Target, cyclic pyranopterin monophosphate synthase from Actinomycetes: MTDTPRPEGADHPSGFTHLDRSGAARMVDVSEKRVSARTATATGRVLLAPEAVAALRGGEVPKGDALAVARIAGIQGAKRTPDLVPLCHPIAVHGVDVDLTVVDEGVDISATVRTADRTGVEMEALTCVMTAALGLVDMVKAIDPEAEVTRVRVEEKTGGKKGDWRRGE

Starting design, an 81-residue minibinder: HHRYRRIERQHEMTMNKVQSMANENIEEQEAHAEHHHHHHHHHHHHDGEARVEQLKRDIKSYKKVVEKHFERELKEAADDH

In silico complex, binder last:
Amino acid sequence: MTDTPRPEGADHPSGFTHLDRSGAARMVDVSEKRVSARTATATGRVLLAPEAVAALRGGEVPKGDALAVARIAGIQGAKRTPDLVPLCHPIAVHGVDVDLTVVDEGVDISATVRTADRTGVEMEALTCVMTAALGLVDMVKAIDPEAEVTRVRVEEKTGGKKGDWRRGE
Amino acid sequence: HHRYRRIERQHEMTMNKVQSMANENIEEQEAHAEHHHHHHHHHHHHDGEARVEQLKRDIKSYKKVVEKHFERELKEAADDH
């Protein structure tokens, strides 16, 4: 994927602005993808034993504030996605919202990533959820060594050339 | 010894990284909240401000977790001497 034999763009001007043969100016959009505002939302769940859920609700996790650590880990993961996903291009992440909701079965994670760039940020949103989950698991593993990360998926994307997308529609 | 000094260096590097990340993330969230606040009816300022405040609390809590971790590591290294 990364080593496609002949990508256009950076190697070769895809076109050129020129005067016609008589000198009249013509502007040509030489980009096949435009910089635009884009978002992606991903979700996941960490399944936890009731003891771990109670510790989260009571602020009694021995290592400290597990939800805060998880949110910070998620933000870092989103920004470091090109370091983790070999075929992802570096993208300027302009915002990451991470929501953790403690439920009876564990913790629901929702991450929304925003950019102004030529590509979407669904991989950044997925990475955010995964690293937030890992941060949470690490913080609670002494209480629940069987914590399980599950159902990590993209729920929606906005702002791309093909318009908005939402899972199940 | 070498283990103790390595832990001290790791602690300093981690805290510097945390501080740099904190500054960048707070600035990004404040800019996002400002855009919502100024564009229209101002009906979104509650959400934007809440997210900035949550981020500030999270960074403070994260720093405490990191400090506690390295304090424990340093104590264990000193006890091994």

Two binder helices lie across a target site with a nonpolar patch (Val69, Ile72, Ile75, Met139), basic residues (Arg71, Lys79, Arg80), a strand from His94 to Asp99 and a loop from Pro62 to Asp65. All structures and binding effects here are computed, not measured. Edits are always in the binder, and each mutant is compared with the parent, the best design so far.

## Mutant 1

Met21 rests on the target's Ile72 and Gln76, while Ala22 has no steady partner. What does Met21Asp + Ala22Ile do?

Prediction: The mutant is expected to bind more tightly and becomes the parent. Asp21 hydrogen-bonds to target Gln76 and pairs with Arg80, while Ile22 covers Ile72 and Ile75. Matching each side chain to its surroundings probably outweighs two lost polar links to target Lys79.

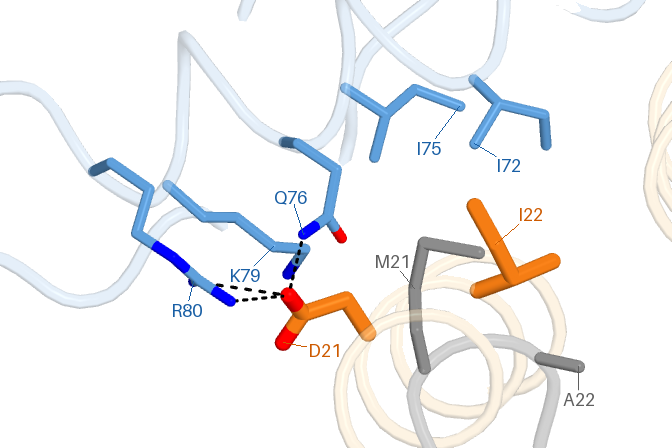
Met21Asp + Ala22Ile near Ile72, Ile75, Gln76 and Arg80, with old side chains gray, new ones orange and target residues blue. In every panel, a dashed line is a polar contact in that particular model; the text goes by what most predictions agree on, which may be fewer bonds.

## Mutant 2

Gln29 hydrogen-bonds to target Asp97 and Arg114, Arg51 pairs with Asp97 and Asp99, and Ser61 hydrogen-bonds to Asp65. How does Gln29Ile + Arg51Gln + Ser61Ala fare?

Prediction: It is predicted to bind more weakly. Gln51 still bonds to target Asp97, but both salt bridges go, as do the hydrogen bonds from positions 29 and 61. These acidic sites probably need polar partners.

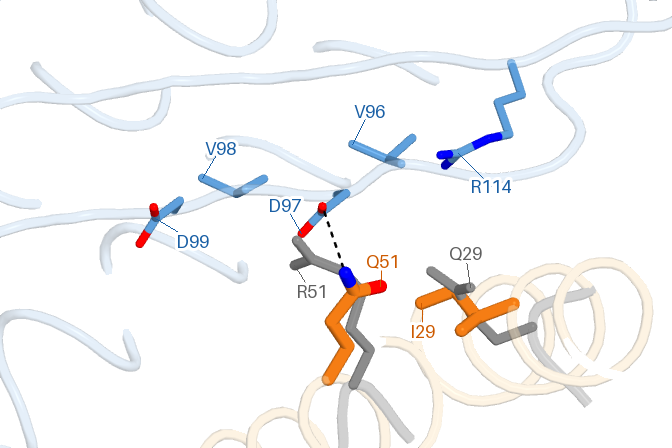
Arg51Gln + Gln29Ile beside target Val96, Asp97, Asp99 and Arg114.

## Mutant 3

Ser61 bonds to target Asp65, and Val65 nestles against Gly64, Val69 and Met139. What about Ser61Lys + Val65Lys?

Prediction: A far weaker binder is expected. Lys61 meets target Ala68 instead of pairing with Asp65, and Lys65 keeps only Met139. Long, charged side chains seem ill suited to this close fit.

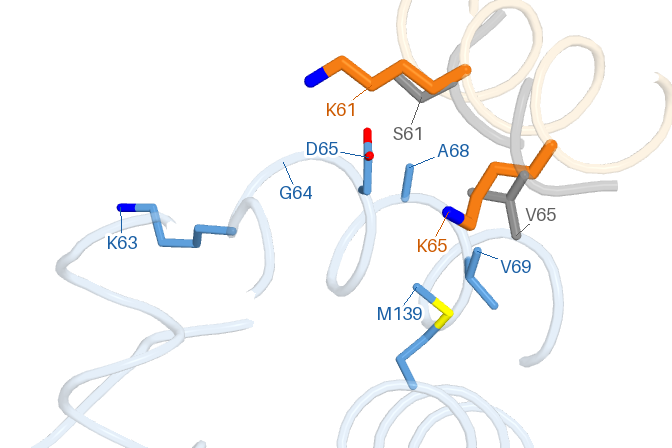
Val65Lys + Ser61Lys by target Gly64, Asp65, Ala68, Val69 and Met139.

## Mutant 4

Arg51 pairs with target Asp97 and Asp99, Asp58 with Arg71, and Ser61 bonds to Asp65. What follows from Arg51Asn + Asp58Trp + Ser61Trp?

Prediction: The mutant is predicted to bind far more weakly. The binder cannot be placed reliably, so its contacts are unknown. Lost charge pairs and added bulk are both plausible causes.

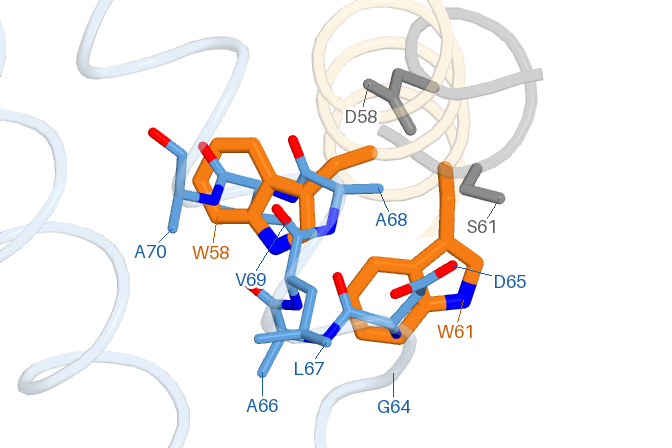
Asp58Trp + Ser61Trp, laid onto the parent's pose, near target Asp65, Ala68 and Val69.

## Mutant 5

Lys17 sits by the like-charged target Arg80, Asn25 touches Ile75 and bonds to the Val96 backbone, and Ile59 grazes Ile72. Does Lys17Met + Asn25Gln + Ile59Met change matters?

Prediction: This is expected to be a stronger binder, and all three edits carry forward. Met17 touches target Arg80 without repulsion, and the longer Gln25 keeps its bond while also packing against Lys79 and Val96. Either could explain the gain, whereas Met59 remains peripheral.

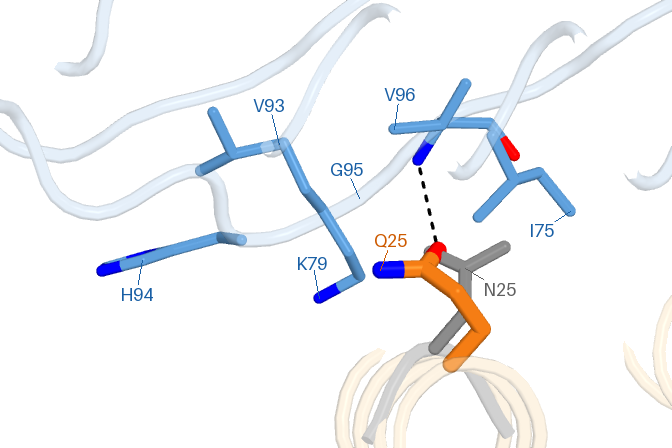
Asn25Gln among target Ile75, Lys79 and Val96.

## Mutant 6

Gln25 spans target Ile75, Lys79 and Val96, Tyr62 leans on Ile72, and Val65 meets Gly64, Val69 and Met139. Where does Gln25Asp + Tyr62Trp + Val65Leu lead?

Prediction: It is predicted to bind much more weakly. Asp25 keeps the backbone bond but packs only against target Ile75. Trp62 stays on Ile72, while Leu65 trades all three of valine's partners for Asp65. As with lysine, position 65 may lack room.

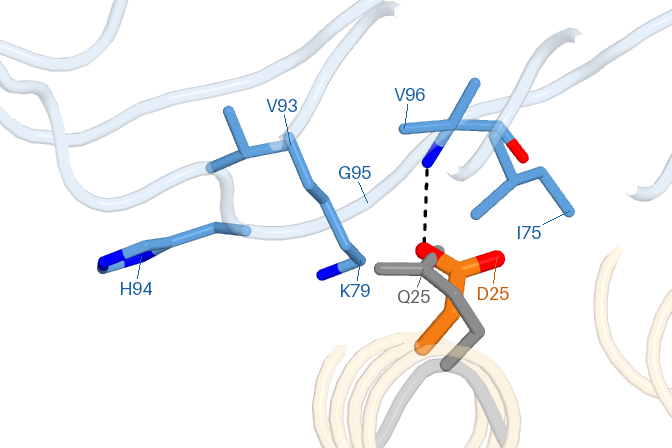
Gln25Asp facing target Ile75, Lys79 and Val96.

## Mutant 7

Met17 touches target Arg80, Glu28 touches His94, and Tyr62 touches Ile72. What comes of Met17Gly + Glu28Arg + Tyr62His?

Prediction: A weaker binder is expected. Arg28 keeps target His94 and His62 adds Val69, but Gly17 hardly reaches Arg80, and binder Gln25 shifts its bond from Val96 to Val93. That shift, or glycine loosening the helix, may be responsible.

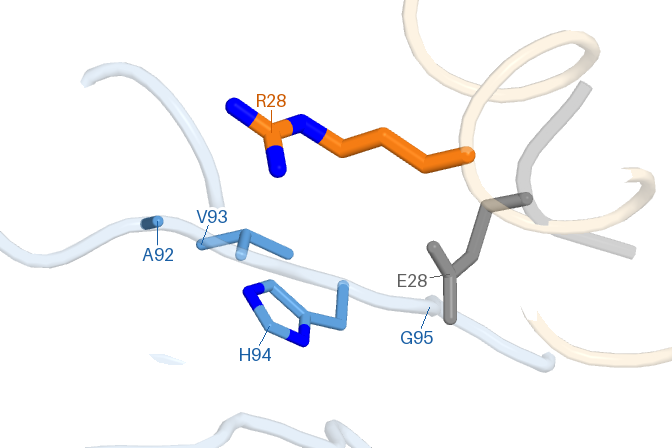
Glu28Arg near target Val93, His94 and Gly95.

## Mutant 8

Val18 skims target Ile72 and Gln76, Ile22 covers Ile72 and Ile75, and Glu28 meets His94. How does Val18Leu + Ile22Ala + Glu28Asp compare?

Prediction: The mutant is predicted to bind far more weakly. Asp28 gains a salt bridge to target Lys79, but Leu18 stays marginal and Ala22 loses steady contact. Uncovering the nonpolar patch is a likely cost.

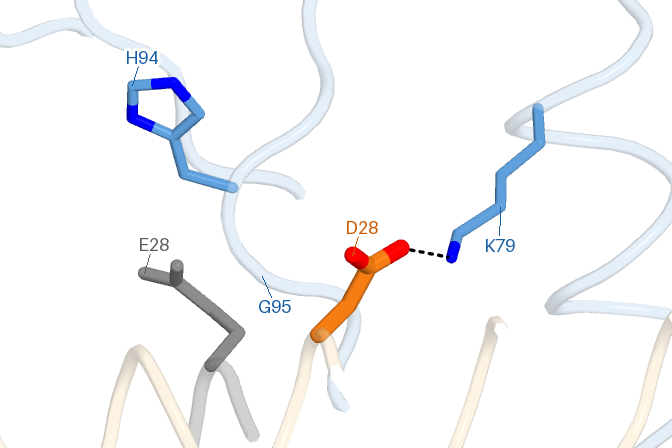
Glu28Asp beside target Lys79, His94 and Gly95.

## Mutant 9

Glu28 rests on target His94, and Arg51 pairs with Asp97 and Asp99. What does Glu28Tyr + Arg51Lys bring?

Prediction: It is expected to bind about as well, so the parent stays. Tyr28 adds target Gly95, while Lys51 keeps Asp97, loses Asp99 and approaches the like-charged Arg114. The effects may be small or may cancel.

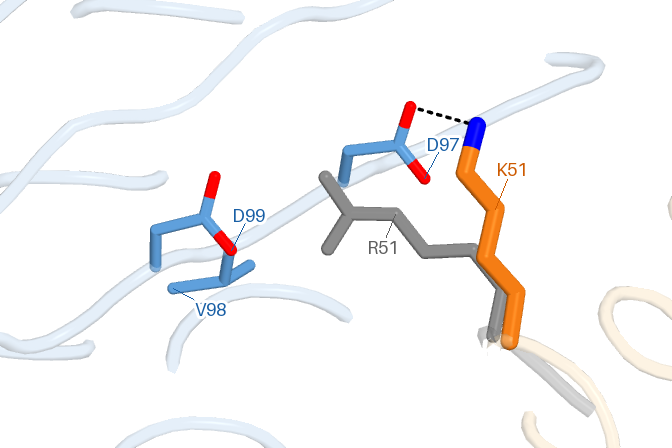
Arg51Lys opposite target Asp97, Val98 and Asp99.

## Mutant 10

Ile22 lies on target Ile72 and Ile75, Glu28 on His94, and Met59 brushes Ile72. What happens with Ile22Phe + Glu28Ile + Met59Phe?

Prediction: A much weaker binder is expected. Ile28 and Phe59 keep similar contacts, but Phe22 finds no steady partner and binder Gln25 lets go of target Val96. Position 22 seems to need shape as well as hydrophobicity.

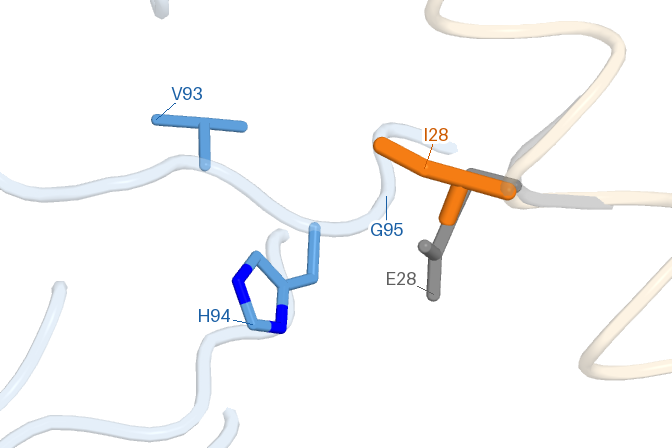
Glu28Ile by target Val93, His94 and Gly95.

## Mutant 11

Val18 is at the fringe of target Ile72 and Gln76, Glu28 touches His94, and Tyr62 touches Ile72. And Val18Ala + Glu28Tyr + Tyr62Phe?

Prediction: This mutant is predicted to bind more tightly and becomes the parent. Ala18 stays marginal, Tyr28 covers target His94 and Gly95, and Phe62 meets Val69 as well as Ile72. A ring without a hydroxyl may suit that nonpolar patch, though no edit is tested alone.

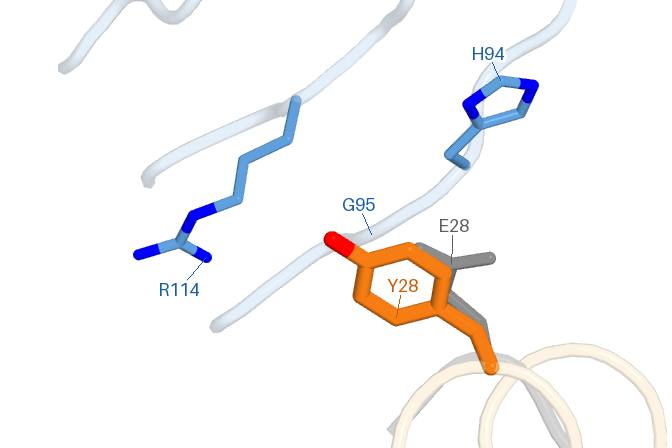
Glu28Tyr, with the old binder laid onto the new pose, near target His94, Gly95 and Arg114.

## Mutant 12

Gln29 bonds to target Asp97, Arg51 pairs with Asp97 and Asp99, and Glu73 has no steady partner. Does Gln29Trp + Arg51Lys + Glu73Leu matter?

Prediction: Binding is predicted to stay about level, and the parent is kept. Trp29 lies against target Gly95 and Arg114, Lys51 holds only Asp97, and Leu73 makes no lasting contact. New packing may offset the lost polar links.

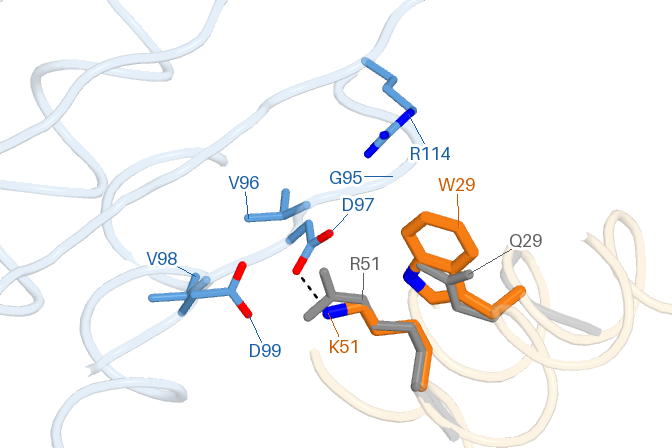
Arg51Lys + Gln29Trp along target Gly95, Asp97, Asp99 and Arg114.

## Mutant 13

Gln54 touches target Arg71, while His38 and Asp80 have no steady partners. What is the effect of His38Glu + Gln54Arg + Asp80Asn?

Prediction: A comparable binder is expected, leaving the parent in place. Only Arg54 engages, bonding to the target's Val98 backbone and pairing with Asp99. However, it nears Arg71, and binder Arg51 loses Asp99, so the gains probably cancel.

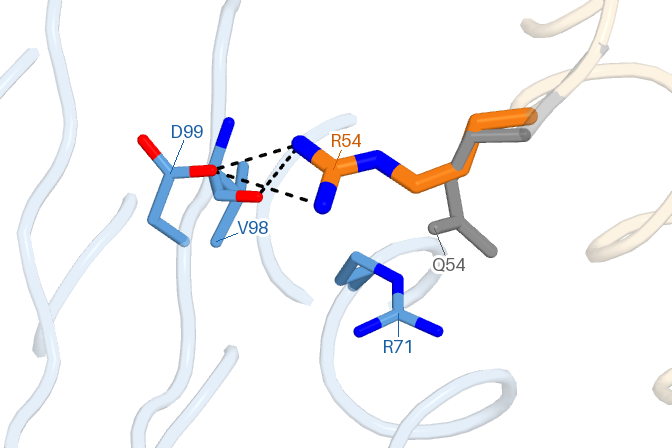
Gln54Arg among target Arg71, Val98 and Asp99.

## Mutant 14

Gln29 bonds to target Asp97, and His32 now has no steady contact. How does Gln29Trp + His32Glu do?

Prediction: No real change in binding is predicted, and neither edit is kept. Trp29 packs against target Gly95, Asp97 and Arg114, Glu32 stays free, and binder Arg51 loses Asp99. This looks like an even trade.

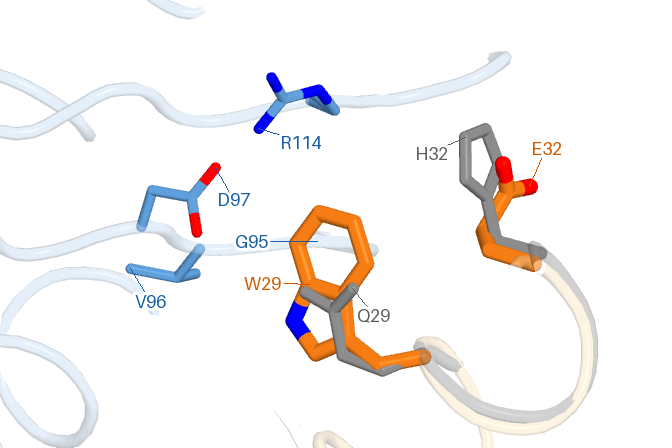
Gln29Trp + His32Glu near target Gly95, Asp97 and Arg114.

## Mutant 15

Glu12 and Ser20 lack steady partners, and Gln29 bonds to target Asp97. What of Glu12Asp + Ser20Val + Gln29Trp?

Prediction: It is expected to bind much like the parent, which stays. Asp12 and Val20 remain unengaged, Trp29 meets target Gly95 and Arg114, and binder Arg51 again loses Asp99. Tryptophan at 29 appears tolerated without adding anything overall.

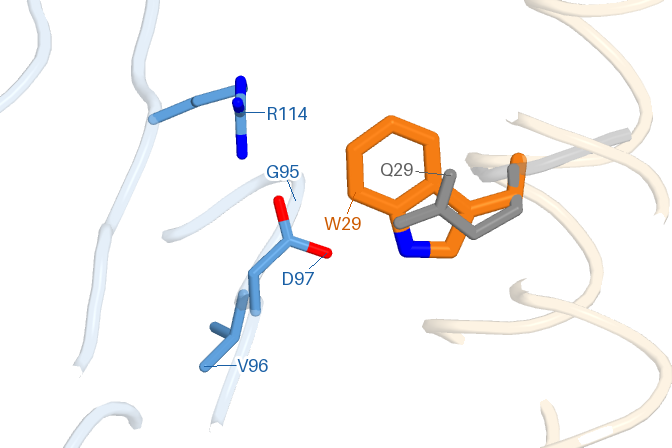
Gln29Trp beside target Gly95, Asp97 and Arg114.

## What the target wants

The best design is mutant 11, which also carries the edits of mutants 1 and 5 and is predicted to bind far more tightly than the start: HHRYRRIERQHEMTMNMAQSDINEQIEYQEAHAEHHHHHHHHHHHHDGEARVEQLKRDMKSFKKVVEKHFERELKEAADDH

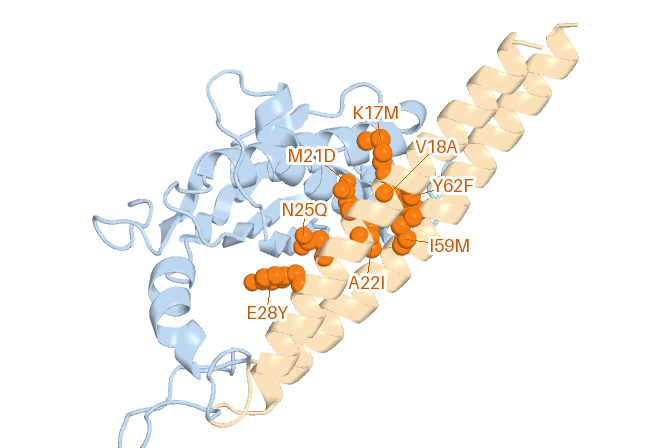
The final complex, with the target pale blue, the binder pale orange and side chains that differ from the start as orange spheres.

Because the edits come in groups, advice on single positions is inferred. The predictions favor a fitted nonpolar center: binder Ile22 and Phe62 on target Ile72, and a compact Val65 against Val69 and Met139. Around it they favor complementary charges, with binder Asp21, Glu24 and Asp58 facing target Arg80, Lys79 and Arg71, and a basic residue at 51 facing Asp97. Binder Gln25 bonds to the target strand's backbone, and a small polar Ser61 to Asp65. Position 29 accepts glutamine or tryptophan.

The predictions argue against larger side chains at 61 and 65, alanine or phenylalanine at 22, and stripping the charge from 51 or 58, and they show no evident gain from editing residues away from the interface.